User: The target is Hsp70-Hsp90 organising protein from Aphanomyces astaci.

Target sequence: MLPDTTGALAATVFISTEMSSTTKTKAEAKKNEGNEFFKKGKFAEAIEKYSDAITLDPTNHVYYSNRSAAFLGQLHYQDAADDGEKCVTLNPQFVKGYHRYALGLKGIKQYAKALEVLKAGQKVDFDNKDLNRLINEIEPLLAKVEHARRSGLNPSEQLKEQGNDLFKAASFEKAIEVYGEAINACEKDNSPVAISCYNNRAACHQQLSNFSAVIRDCSHVLEYDVRPN

Starting minibinder sequence: SLEDLLKKAKEAAQDPEKQREYAEAVEANFKGDLSDPNFSKMSRIMIVFRLSKAFLMVAEQYEKSGGSDKEVEKYDKLLEEIEKLRDKI

The predicted pose of the binder on its target:
Amino acid sequence: MLPDTTGALAATVFISTEMSSTTKTKAEAKKNEGNEFFKKGKFAEAIEKYSDAITLDPTNHVYYSNRSAAFLGQLHYQDAADDGEKCVTLNPQFVKGYHRYALGLKGIKQYAKALEVLKAGQKVDFDNKDLNRLINEIEPLLAKVEHARRSGLNPSEQLKEQGNDLFKAASFEKAIEVYGEAINACEKDNSPVAISCYNNRAACHQQLSNFSAVIRDCSHVLEYDVRPN
Amino acid sequence: SLEDLLKKAKEAAQDPEKQREYAEAVEANFKGDLSDPNFSKMSRIMIVFRLSKAFLMVAEQYEKSGGSDKEVEKYDKLLEEIEKLRDKI
Repeated sequence: MLPDTTGALAATVFISTEMSSTTKTKAEAKKNEGNEFFKKGKFAEAIEKYSDAITLDPTNHVYYSNRSAAFLGQLHYQDAADDGEKCVTLNPQFVKGYHRYALGLKGIKQYAKALEVLKAGQKVDFDNKDLNRLINEIEPLLAKVEHARRSGLNPSEQLKEQGNDLFKAASFEKAIEVYGEAINACEKDNSPVAISCYNNRAACHQQLSNFSAVIRDCSHVLEYDVRPN
Repeated sequence: SLEDLLKKAKEAAQDPEKQREYAEAVEANFKGDLSDPNFSKMSRIMIVFRLSKAFLMVAEQYEKSGGSDKEVEKYDKLLEEIEKLRDKI
């Protein structure tokens, strides 16, 4: 029969529980101090206190959410996005974390990713007014950036982009036709646009089980990829 | 041999590092990052994975065909063309 280890084990669990509870109480106190600075617009001081809370309890998503908001107040968008991401990783059900993350991403002009994050947040709270407002703000920004980028493309590049849209929509037969048009608009079969279109057309053919066409398009890419111009 | 090529194709398709490289190449291609100095390498990665998948699908259809003379000749020719293409890599 083992020695009286029951009492020692119970004392160890009790001490561990008390220390953890005290540490979490200290972390909450630091968060409250950060909140007082945040209310006064003292974002640098707020960040310091939220960081202290995170050091004491690194798994509490609320501390990252609060620090993200303070980083947004400083226009430190990358740091805000990083803390927003950590927040949603720690608690995927915390809708405010998606909003923080997307605000940071918007600030660094990663509009497509910001929309992806917001739509993930809508799966948690699909009628959230803050998420919907931010989506409505970001969608036209993304559209404007994409319009400007595509307007600067030459005709073969524009056709490639149209083929890519059809591919993403699983319209593989139509995508094959458009990629062919893009290739024909290229002055040379070995241009980066032509090679990309052959690769993408091969992917379409593979989805349709057109194996001879897969081989033909792959052969085009290999011929130009290993032979200098 | 066909058996050796099928084994290589299955190993490449199941390799998580190769799958990650393929996913990266596909994403870069759709984003239009054609100025990437690794563009040629990315194209080869896509081709290797496409050829591996084509081999697997051809082999599966070859087994299902039951060995009819016309189907056997069709798939043998496709596999020969794929092997010839892979020899250029």

Advisor: All the structures and binding effects discussed here are computed, not measured.

User: The first step puts glutamine in place of the binder's Leu78. Does that reduce binding to the target?

Advisor: Yes, predicted binding falls far below that of the starting design. Leu78, in helix 4, only brushes the target's Ser212 and Ile215, yet with glutamine there the binder has no reliable placement on the target. Such light contacts hardly explain so large a loss, though a polar amide may sit poorly beside Ile215 or unsettle the binder's own packing.

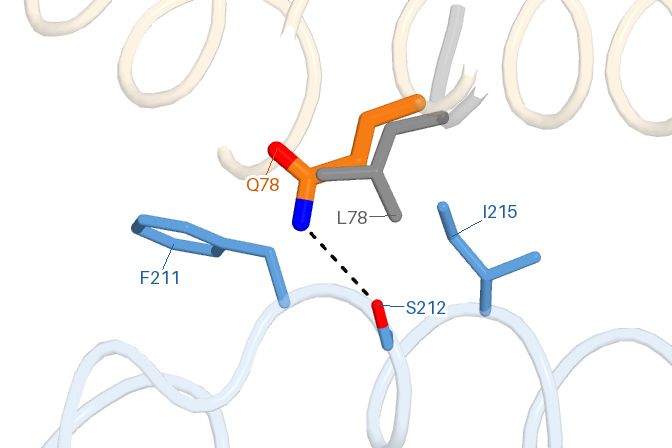
Glutamine (orange) in place of the binder's Leu78 (gray), with the target's Phe211, Ser212 and Ile215 in blue. In every panel, a dashed line is a polar contact in that particular model; the description keeps to bonds found in a majority of the models.

User: Were the binder to carry leucine in place of Phe39, how would it fare against the starting design?

Advisor: Likely much worse. Phe39, in helix 3, rests against the target's Pro192 and Ile195, and the leucine variant yields no trustworthy bound structure. Leucine is still hydrophobic, so the patch may need the reach and flat face of an aromatic ring, a shape that often pairs well with proline.

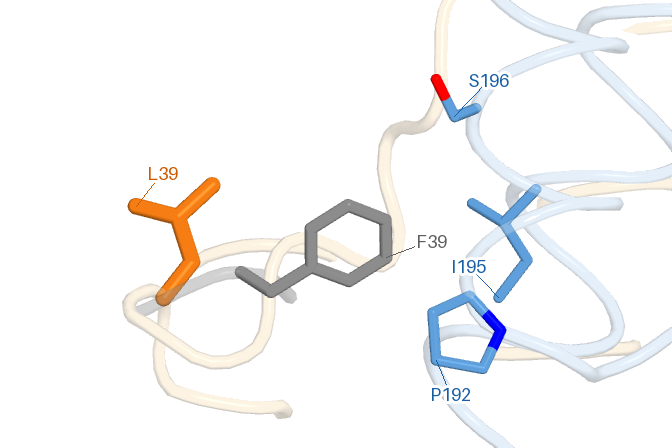
Leucine in place of Phe39, overlaid on the earlier design's pose, near the target's Pro192, Ile195 and Ser196.

User: I'm worried that isoleucine in place of Glu81 might wreck binding. Should I be?

Advisor: Binding is predicted to worsen, so the mutation is dropped. Glu81, in helix 4, has no consistent contact with the target in the starting design, and with isoleucine the binder's position becomes uncertain. The contacts don't explain this result.

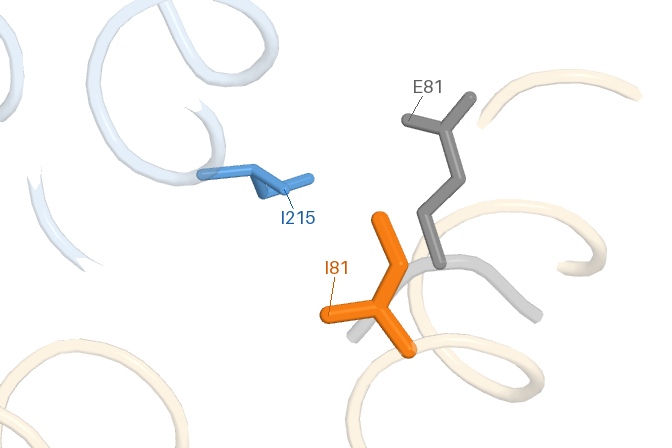
Isoleucine in place of Glu81, shown with the target's Ile215.

User: What is the binding consequence of leucine in place of Asn29?

Advisor: Decline, and the predicted drop is steep. Asn29, in helix 2, forms hydrogen bonds with the target's Ser196 and Asn200, whereas the leucine variant finds no dependable way to dock. Leucine is similar in size, but its side chain can neither donate nor accept a hydrogen bond, which probably leaves those polar groups without a partner.

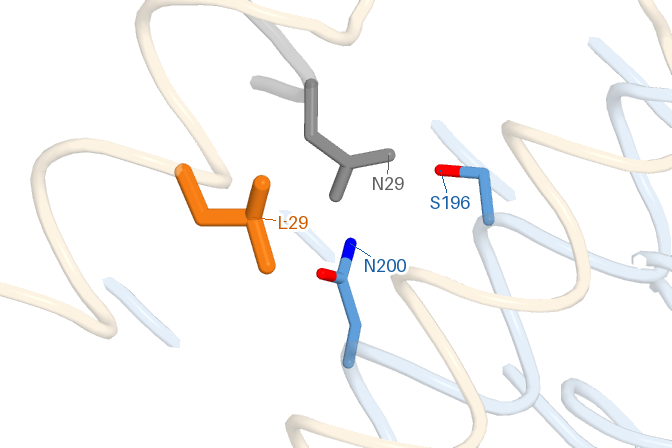
Leucine in place of Asn29, superimposed on the earlier design's pose, beside the target's Ser196 and Asn200.

User: Could alanine in place of Phe39 boost affinity for the target?

Advisor: No, it is expected to reduce binding sharply. A lone methyl group replaces the ring that covers the target's Pro192 and Ile195, and no convincing complex emerges. Together with the leucine result, this suggests that smaller aliphatic side chains cannot fill the space.

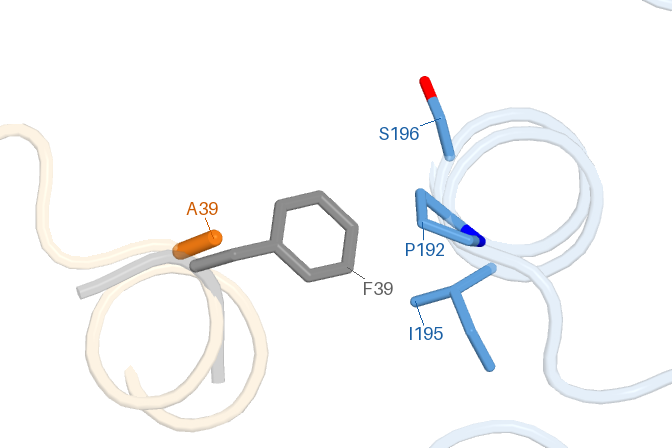
Alanine in place of Phe39, with the target's Pro192, Ile195 and Ser196.

User: Does serine in place of Ile89 reduce binding?

Advisor: Yes, the predicted loss is large, and the starting design remains the current lead. Ile89, in the loop at the binder's very end, just grazes the target's Leu222. With serine, the bound arrangement is unreliable. A small polar group may leave Leu222 less sheltered, but that faint contact doesn't account for the size of the effect.

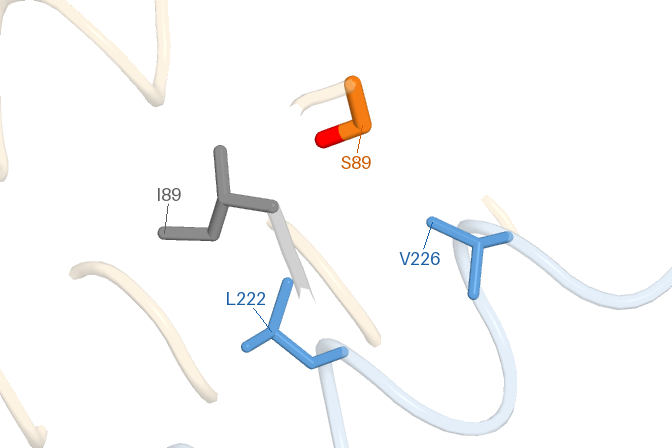
Serine in place of Ile89, overlaid on the earlier design's pose, near the target's Leu222 and Val226.

User: How would a binder with threonine in place of Ser43 compare with the current lead?

Advisor: It is predicted to bind better. Ser43, in helix 3, only skims the target's Ile195, Asn199, Val221 and Asp225, while threonine settles against Val226. Elsewhere, the binder's Leu85 gains contact with the target's Ile215. Threonine keeps the hydroxyl and adds a methyl group, which plausibly suits these partly polar, partly hydrophobic surroundings. This variant becomes the current lead.

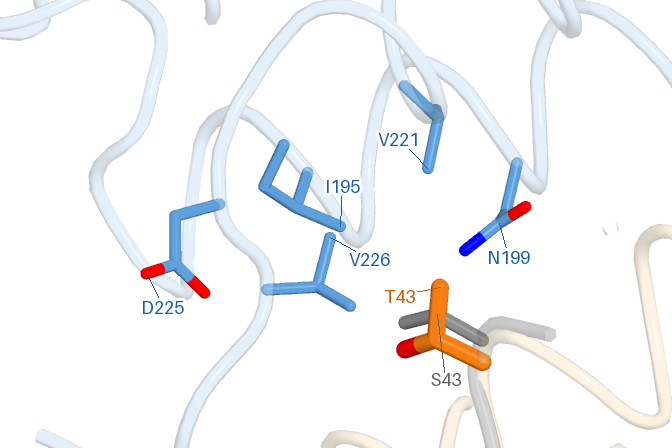
Threonine in place of Ser43, among the target's Ile195, Asn199, Val221, Asp225 and Val226.

User: With Thr43 carried forward, the next step returns to leucine in place of Phe39. Should I worry about binding?

Advisor: Yes, it is again predicted to be far worse. Phe39 still lies against the target's Pro192 and Ile195 in the current lead, and leucine again leaves the docking unresolved. The gain from nearby Thr43 apparently cannot make up for the missing ring, so phenylalanine stays.

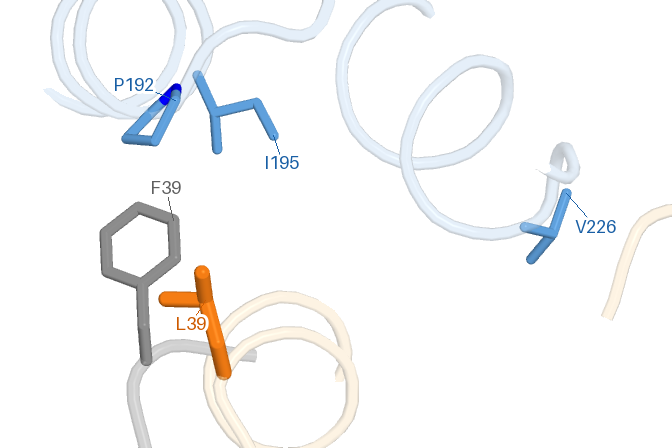
Leucine in place of Phe39, shown with the target's Pro192, Ile195 and Val226.

User: Give me a verdict on the effect of asparagine in place of Ile47.

Advisor: Decline, by a wide predicted margin. Ile47, in helix 3, nestles among the target's Cys218, Val221 and Leu222. Asparagine keeps the first two contacts and adds a hydrogen bond to the target's Asn199, but lets go of Leu222. The binder's Lys53 and Glu81 also lose their contacts with the target's Gln206 and Ile215, respectively. The new bond seems poor compensation for putting an amide into a hydrophobic patch, and Ile47 is kept.

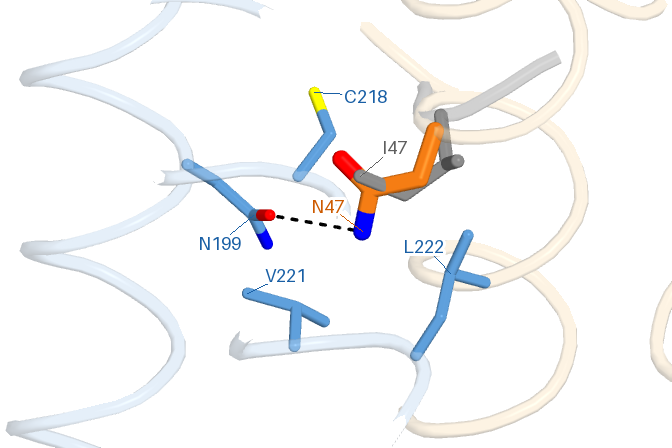
Asparagine in place of Ile47, with the target's Asn199, Cys218, Val221 and Leu222.

User: Could tryptophan in place of Lys53 strengthen the binder's hold?

Advisor: Yes, it boosts predicted binding. Lys53, in helix 3, leans only on the target's Gln206, whereas tryptophan keeps that contact and also reaches Ser209, Phe211 and Val214. The broad indole ring probably covers nonpolar surface that a slim, charged lysine leaves open.

Elsewhere, the binder's Tyr22 and Thr43 gain hydrogen bonds to the target's Gln206 and Asn199, respectively. The target's Ile215 picks up contact with the binder's Ala54 and loses it with Leu85. Trp53 joins Thr43 in the current lead.

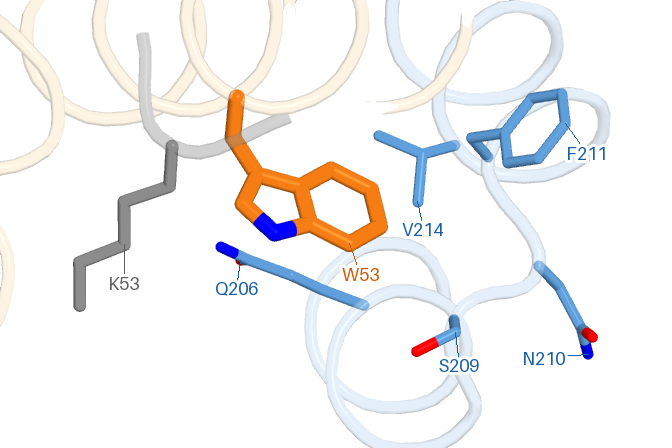
Tryptophan in place of Lys53, beside the target's Gln206, Ser209, Phe211 and Val214.

User: Does alanine in place of Arg50 weaken binding?

Advisor: Yes, severely, according to the prediction. Arg50, in helix 3, hydrogen-bonds to the backbone of the target's Asn199 and lies along that residue, Ala202, Ala203, Val214 and Cys218. The alanine variant cannot be placed with any certainty. Removing most of the side chain likely leaves a hollow in the middle of the interface, and the current lead stands.

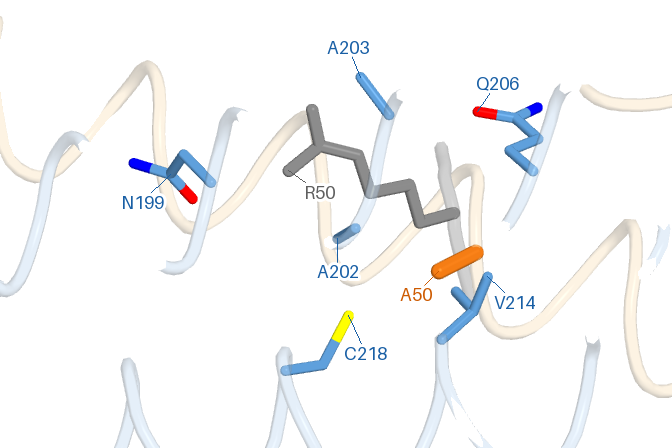
Alanine in place of Arg50, overlaid on the earlier design's pose, with the target's Asn199, Ala202, Ala203, Val214 and Cys218.

User: If the binder carried histidine in place of Leu85, how would it fare?

Advisor: Likely far worse than the current lead. Leu85, in helix 4, sits against the target's Ser219 and Leu222. Histidine retains only Leu222, and the binder's Arg50 loses touch with the target's Val214. A flat, fairly polar ring may fit this surface less snugly than a branched hydrocarbon.

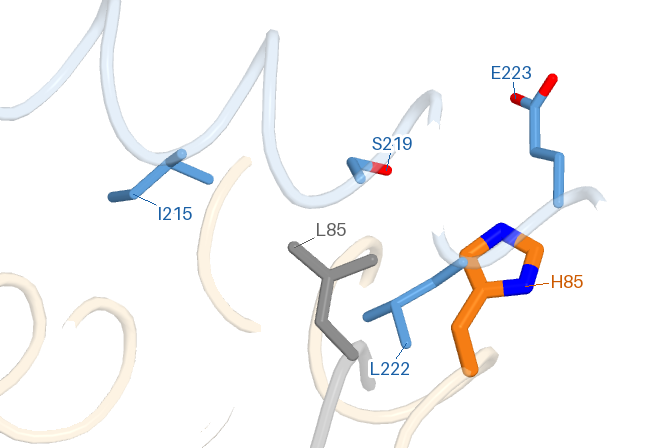
Histidine in place of Leu85, near the target's Ile215, Ser219, Leu222 and Glu223.

User: Is there reason to worry about alanine in place of Asn29?

Advisor: Yes, binding is predicted to worsen greatly. In the current lead, Asn29 hydrogen-bonds to the target's Asn200 and to both the side chain and backbone of Ser196. Alanine makes only glancing contact with those residues and Asn199. The binder's Phe30 and Leu34 also slip off the target's Asn200 and Val193, respectively, and the binder's Thr43 loses its bond to Asn199. The amide appears to help hold this whole region in position, so it stays.

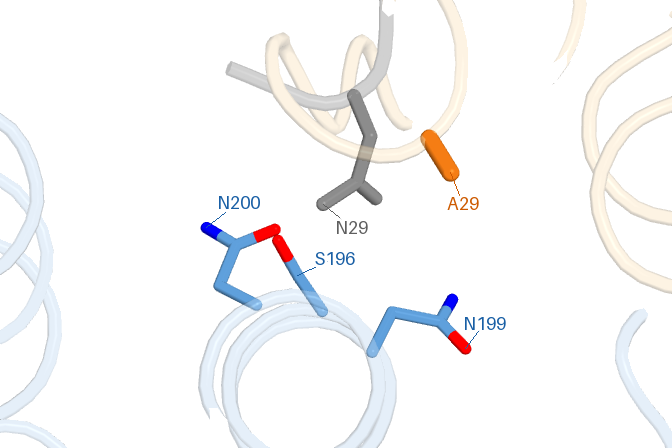
Alanine in place of Asn29, with the target's Ser196, Asn199 and Asn200.

User: And glutamate in place of Asn29?

Advisor: Decline, again a large one in the prediction. Glutamate keeps none of asparagine's hydrogen bonds and finds no lasting partner, and the binder shifts on the target. Its Tyr22 loses the bond to the target's Gln206, and its Phe30 leaves Asn164 and Phe167. Instead, the binder's Gln19 bonds to Gln206, and its Arg20 meets the target's Phe167 and Asn200. Polarity alone seems insufficient here: glutamate is longer, is charged and lacks the amide's donor group. The current lead is unchanged.

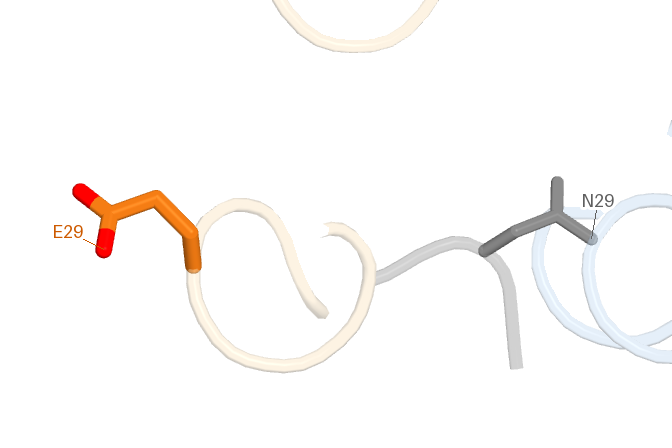
Glutamate in place of Asn29, with the old binder laid onto the new pose and no target residue near enough to draw.

User: Could histidine in place of Ile82 improve affinity?

Advisor: No, computed binding is much weaker, so Ile82 is retained. This helix 4 residue presses against the target's Ile215, and with histidine there is no well-defined complex. As with the mutations at positions 78 and 85, a more polar side chain probably spoils the hydrophobic face that helix 4 presents.

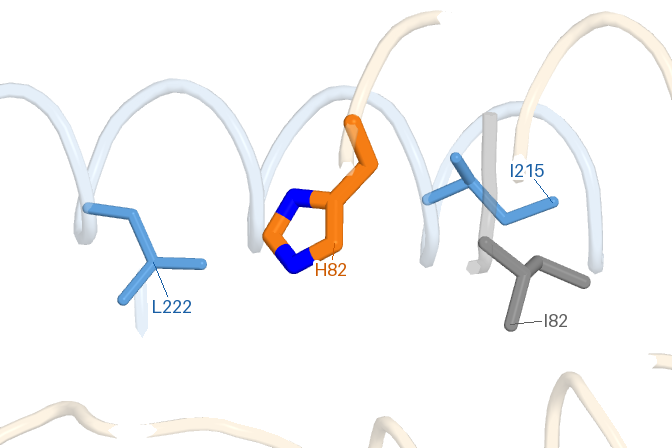
Histidine in place of Ile82, superimposed on the earlier design's pose, near the target's Ile215 and Leu222.

User: Does histidine in place of Arg50 reduce binding?

Advisor: No, it increases predicted binding. Histidine keeps arginine's contacts with the target's Ala202, Ala203, Val214 and Cys218, while giving up both the packing and the backbone hydrogen bond at Asn199. The binder's Thr43 also loses its bond to Asn199, and its Phe30 gains contact with the target's Lys168.

Given the alanine result, filling this site seems to matter more than keeping arginine's hydrogen bond. A compact, mostly neutral ring may do that without the cost of burying a charge. His50 is carried into the current lead.

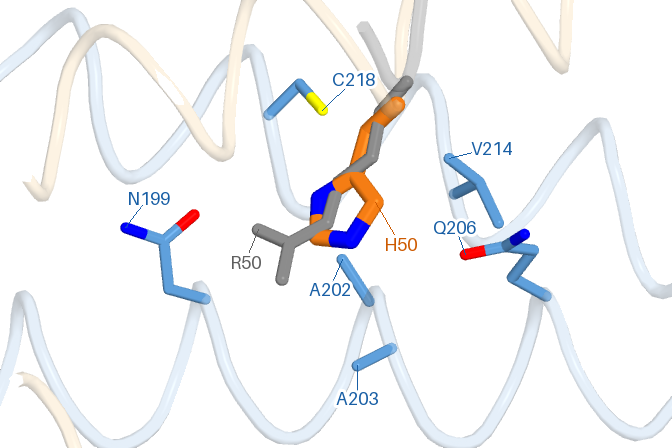
Histidine in place of Arg50, among the target's Asn199, Ala202, Ala203, Val214 and Cys218.

User: Were the binder to carry isoleucine in place of His50, how would it compare with the current lead?

Advisor: Likely worse. Isoleucine still meets the target's Ala202 and Ala203 and adds Gln206, but loses Val214 and Cys218. The backbones of the binder's Phe30 and Lys31 gain hydrogen bonds to the target's Lys160, and the binder's Met57 reaches Ser209 on the target. Against that, the binder's Tyr22 and Asn29 lose bonds to the target's Gln206 and Ser196, respectively, and the binder's Phe39 parts from Ile195. A branched side chain may span this site less well than a ring, despite being more hydrophobic.

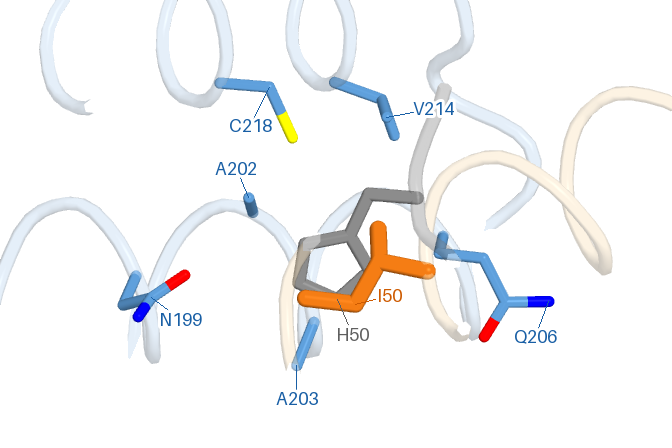
Isoleucine in place of His50, with the target's Ala202, Ala203, Gln206, Val214 and Cys218.

User: Which design comes out best overall?

Advisor: The one with threonine in place of Ser43, histidine in place of Arg50 and tryptophan in place of Lys53, all in helix 3. It is predicted to bind far better than the starting design, and its interface is modelled with confidence.

Final sequence: SLEDLLKKAKEAAQDPEKQREYAEAVEANFKGDLSDPNFSKMTRIMIVFHLSWAFLMVAEQYEKSGGSDKEVEKYDKLLEEIEKLRDKI

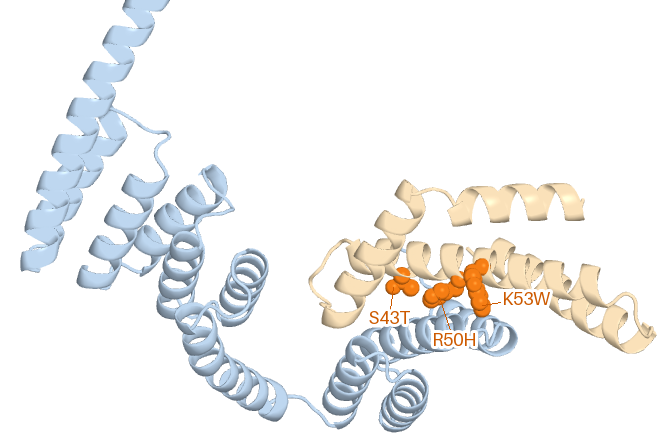
The whole final complex, with the target in pale blue, the binder in pale orange, and the side chains of Thr43, His50 and Trp53 as orange spheres.

User: So what does this target want from a binder?

Advisor: The predictions favor close, largely hydrophobic packing along the binder's helix 3. That means an aromatic ring at position 39 for the target's Pro192 and Ile195, threonine at 43 for Ile195 and Val226, and a branched hydrophobic side chain at 47 for Cys218, Val221 and Leu222. Histidine is the best tried at 50, spanning the target's Ala202, Ala203, Val214 and Cys218, and a large aromatic at 53 extends the cover to Phe211.

On either side, they favor asparagine at binder position 29, bonded to the target's Ser196 and Asn200, and leucine or isoleucine as found at 78, 82, 85 and 89, facing the stretch from the target's Phe211 to Leu222. The binder's Tyr22 and Phe30 also take part in the modelled interface, though no mutation tests them.

They disfavor polar replacements at 47 or along that leucine and isoleucine face, smaller aliphatic side chains at 39, alanine or isoleucine at 50, isoleucine at 81, and loss of the amide at 29. Overall, they favor keeping that amide's hydrogen bonds and fitting the nonpolar surface closely over adding hydrogen bonds at the expense of packing.